# Mutating a minibinder against a Roadblock/LAMTOR2 protein

The target is a bacterial Roadblock/LAMTOR2 domain-containing protein.

Target sequence: MSKAHEVFLQELMRMPGIKSALLVNNRGEVLLSAGQFALNSQATVQMGVLLAQLSAVAEIEYNKVEEISMVFADGRITTFTNLDLMIETTYGTQEVFLILVSAPTANLPTMRMTVKVAADKLKKDRAVAGLRVSVSVLRRNLLTRDRLDATSWELLEAMNRA

Starting binder sequence: MSLESVFIKFKTRSRSGSKIFSLRIGDVLIRLREKRKRDDDDEEEEEEVKVEEEEEDEEDDDSSKIVRLLVKLLVKLADLMEKVLKKL

In silico complex, binder last:
Amino acid sequence: MSKAHEVFLQELMRMPGIKSALLVNNRGEVLLSAGQFALNSQATVQMGVLLAQLSAVAEIEYNKVEEISMVFADGRITTFTNLDLMIETTYGTQEVFLILVSAPTANLPTMRMTVKVAADKLKKDRAVAGLRVSVSVLRRNLLTRDRLDATSWELLEAMNRA
Amino acid sequence: MSLESVFIKFKTRSRSGSKIFSLRIGDVLIRLREKRKRDDDDEEEEEEVKVEEEEEDEEDDDSSKIVRLLVKLLVKLADLMEKVLKKL
């Protein structure tokens, strides 16, 4: 993980109302974090697997997921952004999602714009440039019977019925 | 706390003559799912609102099944994030 990624997260944490910012790979591992995030490692892996499964399902009929935004009744916001880049790690290059968790005072349009600007700067950094998103094979491997719950698997299987 | 709405955006296919495609899973589907998700007490507001299935027009085509699978996975992710938010 480079210093450019650390600067990226710290810039995002300066947004009013942002409580946590995380970079998570397509295996559910937290690669870098800022602020407070109260999930244990199992919950974090579940989150990453769910994100990857969502992306893989979306690619069946549509395209890659770019963003998921969740607004809760008390006004708090959680966003998941596919940064469309790979990060070099000790395990090789990996696809990265940005996760933001906010207080009720946050503004979703502001969050989107700030992420776009910061991500564009991150992608131009020489340590990051040249990495490619290569997700389709890995995502399909996550849509298997042993990685989906029974009802989700039945829905996927029903889609494949001739 | 409960999920009020979910927005999902897909990458635009672009430019080389491919269709540009964007899908939103509307507030109606997610707001109807937002009814009580209370794990500690189910007597308060256990009512589950299922209007989205009737509103979605129960087609058996692959597009409808994809949307249902996406919604199911989104709900799971939202449930997980609800736990995160309770701890902040």

All structures and binding effects described here are predicted by computation, and none has been measured.

## Trial 1

Mutating the binder's glutamate 4 to phenylalanine and isoleucine 66 to asparagine leaves predicted affinity about the same, so the starting design remains the current lead. Glu4 only grazes the target, whereas Phe4 packs against target Val71 and Phe72 and makes a backbone hydrogen bond with Val71. Asn66 gives up packing on target Ile60 but hydrogen-bonds to target Glu61. The gains and losses may cancel.

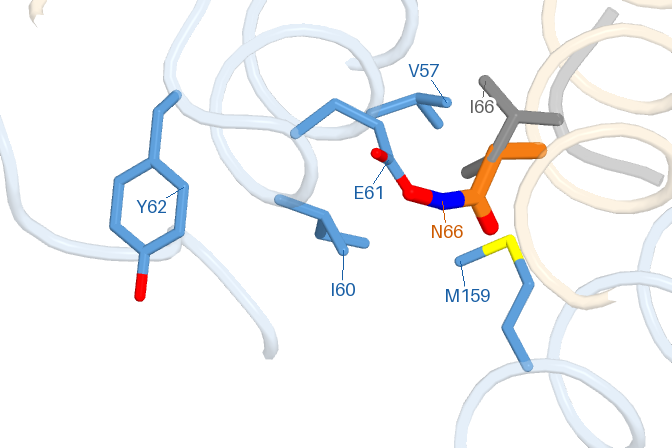
Isoleucine 66 to asparagine, with the old side chain in gray, the new one in orange and target residues, including Ile60, Glu61 and Met159, in blue. Only one of the repeated predictions is pictured each time, with dashes for its possible hydrogen bonds; some don't hold up in repeat predictions, and the text doesn't count them.

## Trial 2

Changing lysine 65 to isoleucine, leucine 69 to phenylalanine and lysine 76 to tyrosine gives a poorer predicted binder, which is dropped. The pose shifts: position 65 moves from target Ala158 and Met159 to target residues 145–148, and position 76 loses its salt bridge to target Asp149. The helix may seat less well with two new aromatic rings, though no single mutation can be blamed.

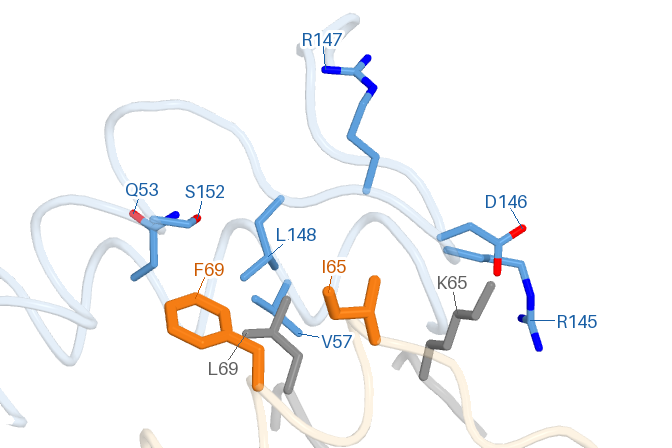
Leucine 69 to phenylalanine and lysine 65 to isoleucine, with target Val57, Arg145, Leu148 and Ser152.

## Trial 3

With serine 2 to methionine and leucine 80 to methionine, computed binding hardly moves, and the current lead stays. Met2 adds a backbone hydrogen bond to target Ala73, while Met80 keeps target Gln46 and Met47 but loses Ala43. A bond so near the chain's end may be too mobile to count for much.

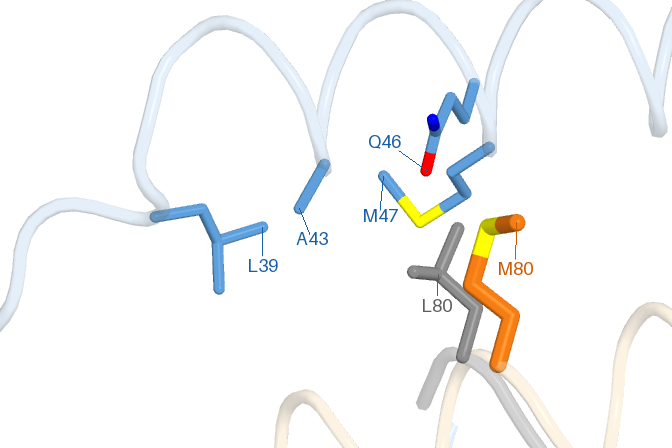
Leucine 80 to methionine, with target Leu39, Ala43, Gln46 and Met47.

## Trial 4

Mutating phenylalanine 7 to glutamine and lysine 9 to glutamate is expected to enhance affinity, and this variant becomes the current lead. Both old residues, on the binder's first strand, scarcely reach the target. Now Gln7 and Glu9 make backbone hydrogen bonds with target Val71 and Ser69 respectively, as neighboring strands do in a sheet.

Glu9 also forms a salt bridge with target Arg112, despite lying near the negative target Glu67. Removing a lysine that Arg112 would repel plausibly helps the strands pair, although the two mutations are not tested separately.

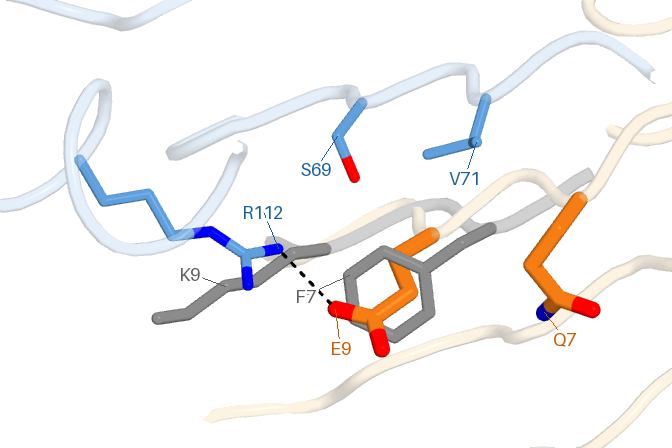
Lysine 9 to glutamate and phenylalanine 7 to glutamine, with the old binder laid onto the new pose beside target Ser69, Val71 and Arg112.

## Trial 5

Lysine 11 to arginine, together with glutamate 82 to valine, makes no clear difference in silico, and neither is kept. Arg11 moves the salt bridge from target Glu66 to Glu67 while preserving backbone bonds to both, and comes close to the positive target Arg112. Val82 rests on target Phe72 as the glutamate does, so contacts are mostly retained or exchanged.

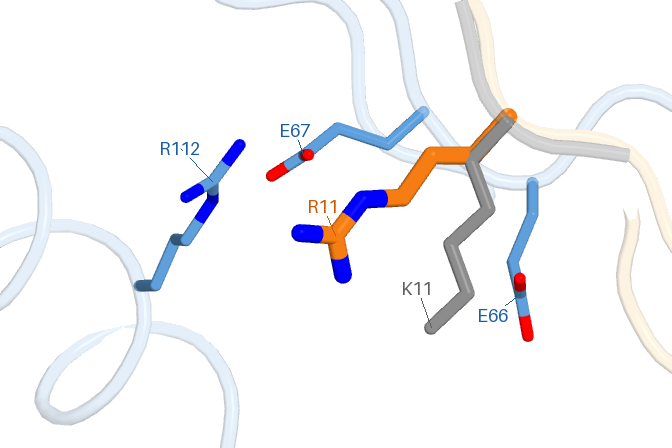
Lysine 11 to arginine, with target Glu66, Glu67 and Arg112.

## Trial 6

The variant with isoleucine 66 to leucine and leucine 73 to arginine underperforms the current lead in silico. Leu66 loses contact with target Ile60 and Met159. Arg73 keeps the leucine's packing on target Gln53 and Leu54, adding hydrogen bonds and a salt bridge to target Asp149. However, binder Lys76 loses its own bridge to Asp149, and binder Ser63 and Lys72 lose hydrogen bonds. The new polar contacts may simply displace old ones while putting a charge beside a hydrophobic surface.

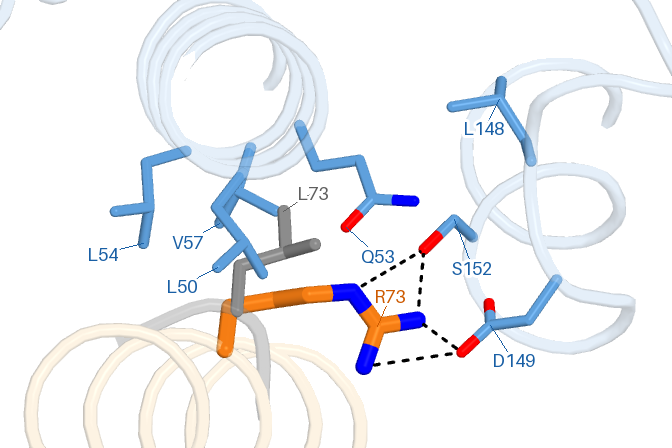
Leucine 73 to arginine, with target Gln53, Leu54, Asp149 and Ser152.

## Trial 7

Changing arginine 15 to proline, glutamate 45 to threonine and leucine 80 to isoleucine leaves expected affinity level, so the current lead stands. Neither Arg15 nor Glu45 holds a stable target contact; Pro15 only brushes target Tyr62, and Thr45 remains unengaged. Ile80 keeps target Gln46 and lets go of Met47 at no evident cost.

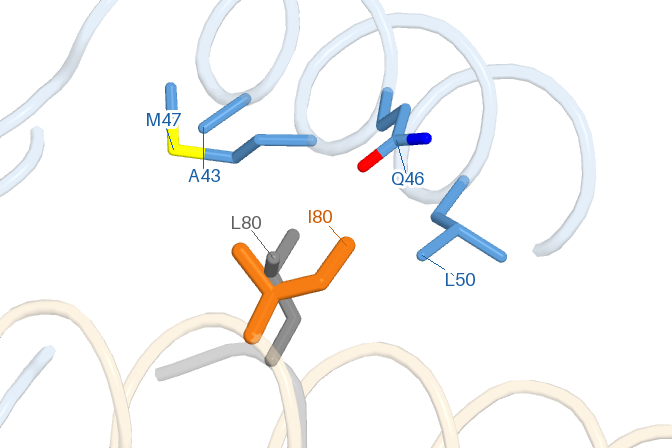
Leucine 80 to isoleucine, with target Ala43, Gln46, Met47 and Leu50.

## Trial 8

Together, leucine 70 to valine, leucine 74 to glutamate and lysine 86 to glutamine are expected to reduce affinity, and are discarded. Leu74 lies against target Leu54 and Ile68, whereas Glu74 keeps only Leu54. Stripping water from a carboxylate to place it among hydrophobic residues is costly, making this the likeliest cause. Position 70 also switches from target Val57 to Leu54 and may contribute, while position 86 stays peripheral.

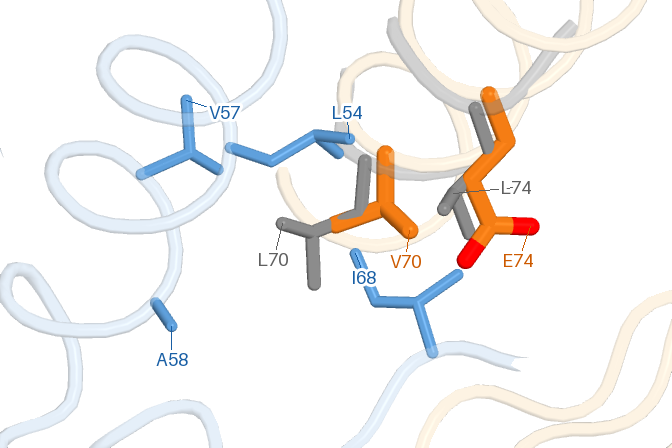
Leucine 74 to glutamate and leucine 70 to valine, with target Leu54, Val57, Ala58 and Ile68.

## Trial 9

Mutating leucine 70 to methionine and leucine 77 to valine yields a poorer predicted binder than the current lead. Met70 preserves the contact with target Val57. Leu77 sits among target Met47, Leu50, Met70 and Phe80, and the shorter valine no longer reaches Met47. An underfilled hydrophobic pocket is a reasonable explanation, though binder Thr12 also loses contact with target Lys64.

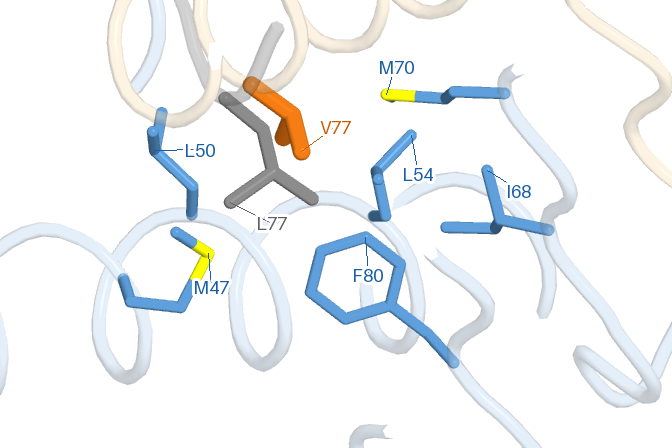
Leucine 77 to valine, with target Met47, Leu50, Met70 and Phe80.

## Trial 10

A design carrying valine 6 to threonine, serine 14 to glycine and arginine 15 to proline outperforms the current lead in silico and replaces it. Pro15 packs against target Tyr62, where the arginine has no lasting contact. Thr6 keeps target Phe72 but loses Met70, and Gly14, like the serine, merely skims the target. Binder Ser5 loses a backbone bond, while binder Arg13 is no longer close to the like charge of target Lys64.

These mixed changes do not clearly explain the gain. Pro15 brings no evident benefit in trial 7, so the flexible glycine may help it settle here.

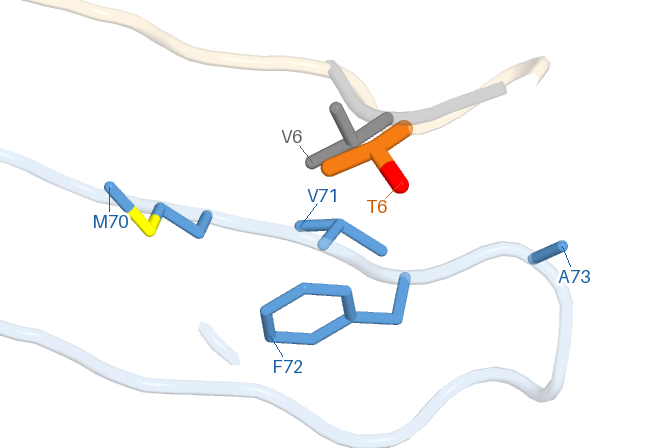
Valine 6 to threonine, with target Met70, Val71, Phe72 and Ala73.

## Trial 11

Threonine 12 to serine, arginine 13 to glutamine and glutamate 82 to lysine are expected to reduce affinity sharply, and none is kept. Thr12's packing on target Lys64 disappears, as do Arg13's backbone bond to Lys64 and salt bridge to target Glu66. Lys82 still touches target Phe72, but the binder repositions, with its residues 27–29 taking over from residues 6–8 along the target strand. This suggests that Thr12 and Arg13 help anchor the strand pairing.

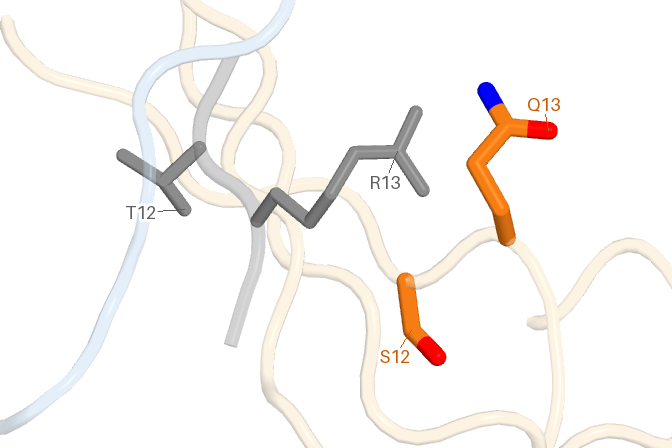
Threonine 12 to serine and arginine 13 to glutamine, with the old binder laid onto the new pose and no target residue near enough to draw.

## Trial 12

After glutamine 7 to lysine, lysine 11 to arginine and leucine 80 to valine, predicted binding is essentially unchanged, and the current lead is retained. Lys7 keeps the backbone bond to target Val71, and Arg11 keeps those to target Glu66 and Glu67. Such bonds do not use the side chain, which probably explains the tolerance. Val80 loses target Met47, but binder Leu77 picks it up.

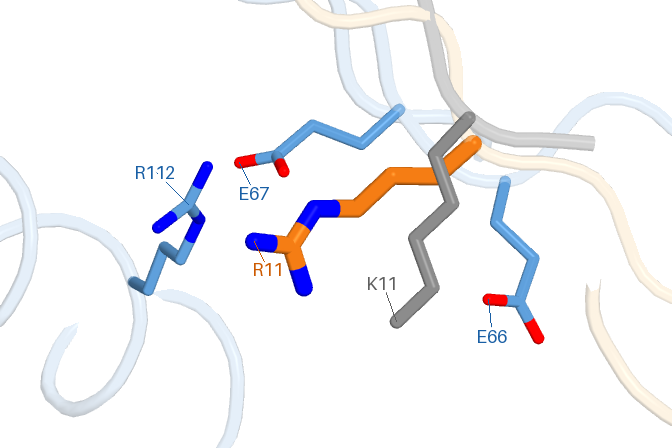
Lysine 11 to arginine, beside target Glu66, Glu67 and Arg112.

## Trial 13

Pairing leucine 69 to alanine with leucine 80 to isoleucine produces a comparable predicted binder, which is not adopted. Position 69 trades target Val57 for Leu156 and Met159. Ile80 retains only target Gln46, while binder Leu77 again gains target Met47. Neither replaced leucine appears essential.

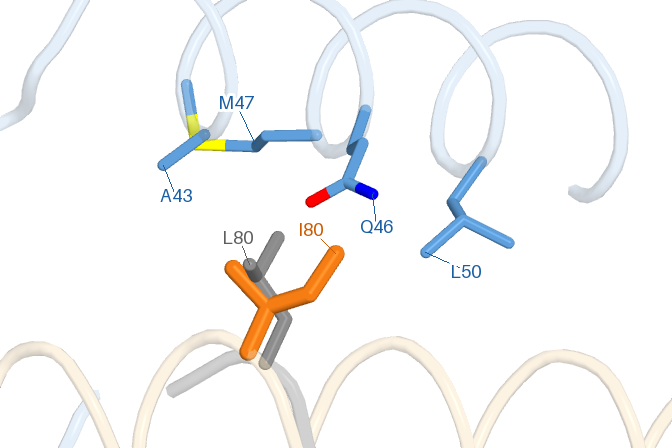
Leucine 80 to isoleucine, beside target Ala43, Gln46, Met47 and Leu50.

## Trial 14

Changing phenylalanine 10 to leucine, arginine 13 to tryptophan and leucine 77 to lysine gives a far poorer predicted binder, which is rejected. The variant cannot be placed reliably on the target, so only the old contacts offer clues. Phe10 lies against target Leu54, Val65 and Ile68, Arg13 pairs with target Glu66, and Leu77 meets target Leu50, Met70 and Phe80. Shrinking the first, removing the second's charge or burying a charge at the third could each do harm.

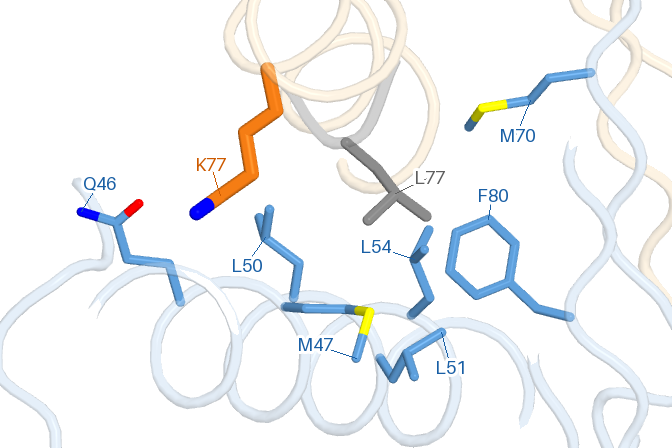
Leucine 77 to lysine, with the variant laid onto the earlier design's pose among target Met47, Leu50, Met70 and Phe80.

## Trial 15

Isoleucine 30 to arginine, leucine 69 to alanine and leucine 80 to isoleucine are roughly neutral in silico, leaving the current lead in place. Position 30 makes no consistent target contact with either side chain. Ala69 still touches target Val57 and Ile80 keeps target Gln46, supporting the tolerance seen in trial 13.

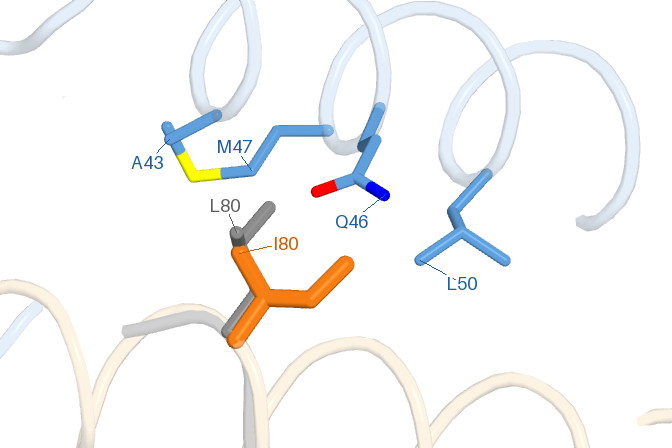
Leucine 80 to isoleucine, shown with target Ala43, Gln46, Met47 and Leu50.

## Trial 16

With lysine 11 to asparagine, leucine 77 to isoleucine and leucine 80 to methionine, modelled affinity holds steady, and nothing is carried forward. Asn11 loses the salt bridge to target Glu66 but keeps the backbone bonds, suggesting that this bridge is dispensable. Ile77 retains target Leu50, Met70 and Phe80 and adds Leu54, while Met80 exchanges target Ala43 for Leu50. Unlike valine, isoleucine matches leucine's volume, which may be what position 77 needs.

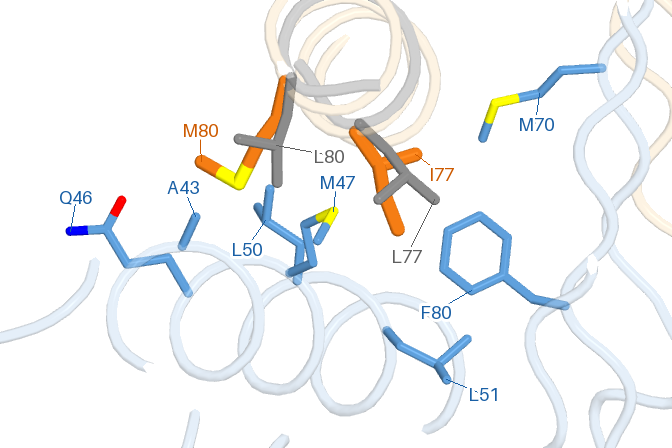
Leucine 77 to isoleucine and leucine 80 to methionine, with target Gln46, Met47, Leu50, Met70 and Phe80.

## Trial 17

The mutations proline 15 to leucine, isoleucine 66 to leucine and leucine 80 to methionine have little effect on expected affinity and are set aside. Leu15 loses target Tyr62, position 66 moves from target Ile60 to Val57 and Glu61, and Met80 loses target Ala43. The Tyr62 contact is therefore unlikely to explain trial 10 alone. The tolerance of Leu66 also points toward Arg73 as the problem in trial 6.

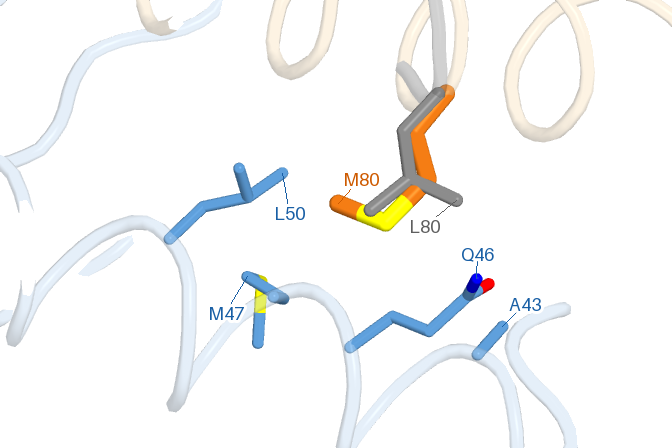
Leucine 80 to methionine, beside target Ala43, Gln46, Met47 and Leu50.

## Trial 18

Leucine 70 to methionine, lysine 76 to glutamate and lysine 86 to glutamate roughly match the current lead in silico and do not displace it. Leu70 only grazes target Leu54, whereas Met70 reaches target Val57. Despite the charge reversals, position 76 still packs against target Leu50 and position 86 still just brushes target Arg76. Since Met70 is tolerated here, Val77 is the more probable cause of the loss in trial 9.

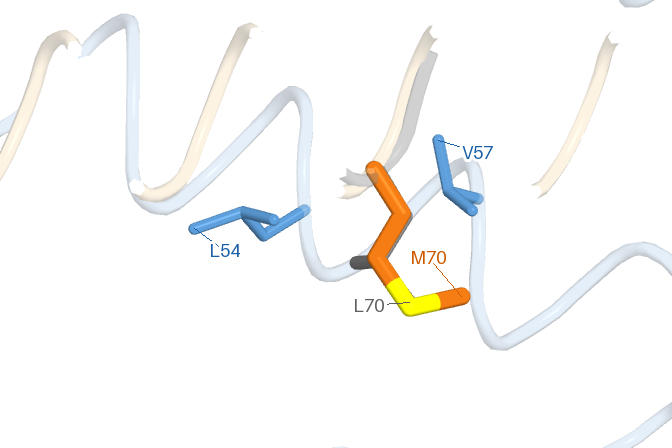
Leucine 70 to methionine, with target Leu54 and Val57.

## The final design

The best design overall comes from trial 10. It is a far better predicted binder than the start, with a confidently modelled interface. It carries phenylalanine 7 to glutamine and lysine 9 to glutamate from trial 4, plus valine 6 to threonine, serine 14 to glycine and arginine 15 to proline.

Final binder sequence: MSLESTQIEFKTRGPSGSKIFSLRIGDVLIRLREKRKRDDDDEEEEEEVKVEEEEEDEEDDDSSKIVRLLVKLLVKLADLMEKVLKKL

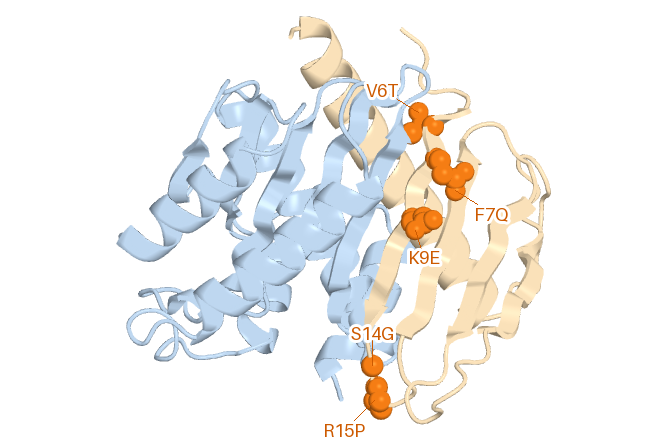
The whole final complex, with the target in pale blue, the binder in pale orange and side chains that differ from the start as orange spheres.

## What this target wants from a binder

The predictions favor a binder strand, residues 6–13, that pairs its backbone with target residues 64–71. Because mutations come in groups, individual preferences are inferred. They point to glutamate at binder position 9 opposite target Arg112, a large hydrophobic residue such as phenylalanine at 10, and retaining Thr12 and Arg13 beside target Lys64 and Glu66. Binder positions 7 and 11 accept other polar side chains while their backbone bonds persist.

The predictions also favor a helix with a hydrophobic face against target Leu50, Leu54, Met70 and Phe80: leucine at binder positions 73 and 74, and leucine or isoleucine at 77. Binder Met81, Val84 and Leu85 extend this face but are untested. Binder position 80 accepts several hydrophobic residues, and 69 can shrink to alanine.

The changes to avoid are those that accompany weaker predicted binding: a charge at binder position 73, 74 or 77, a smaller side chain at 77, aromatic rings at 69 and 76 along with the loss of Lys65, and replacement of Arg13.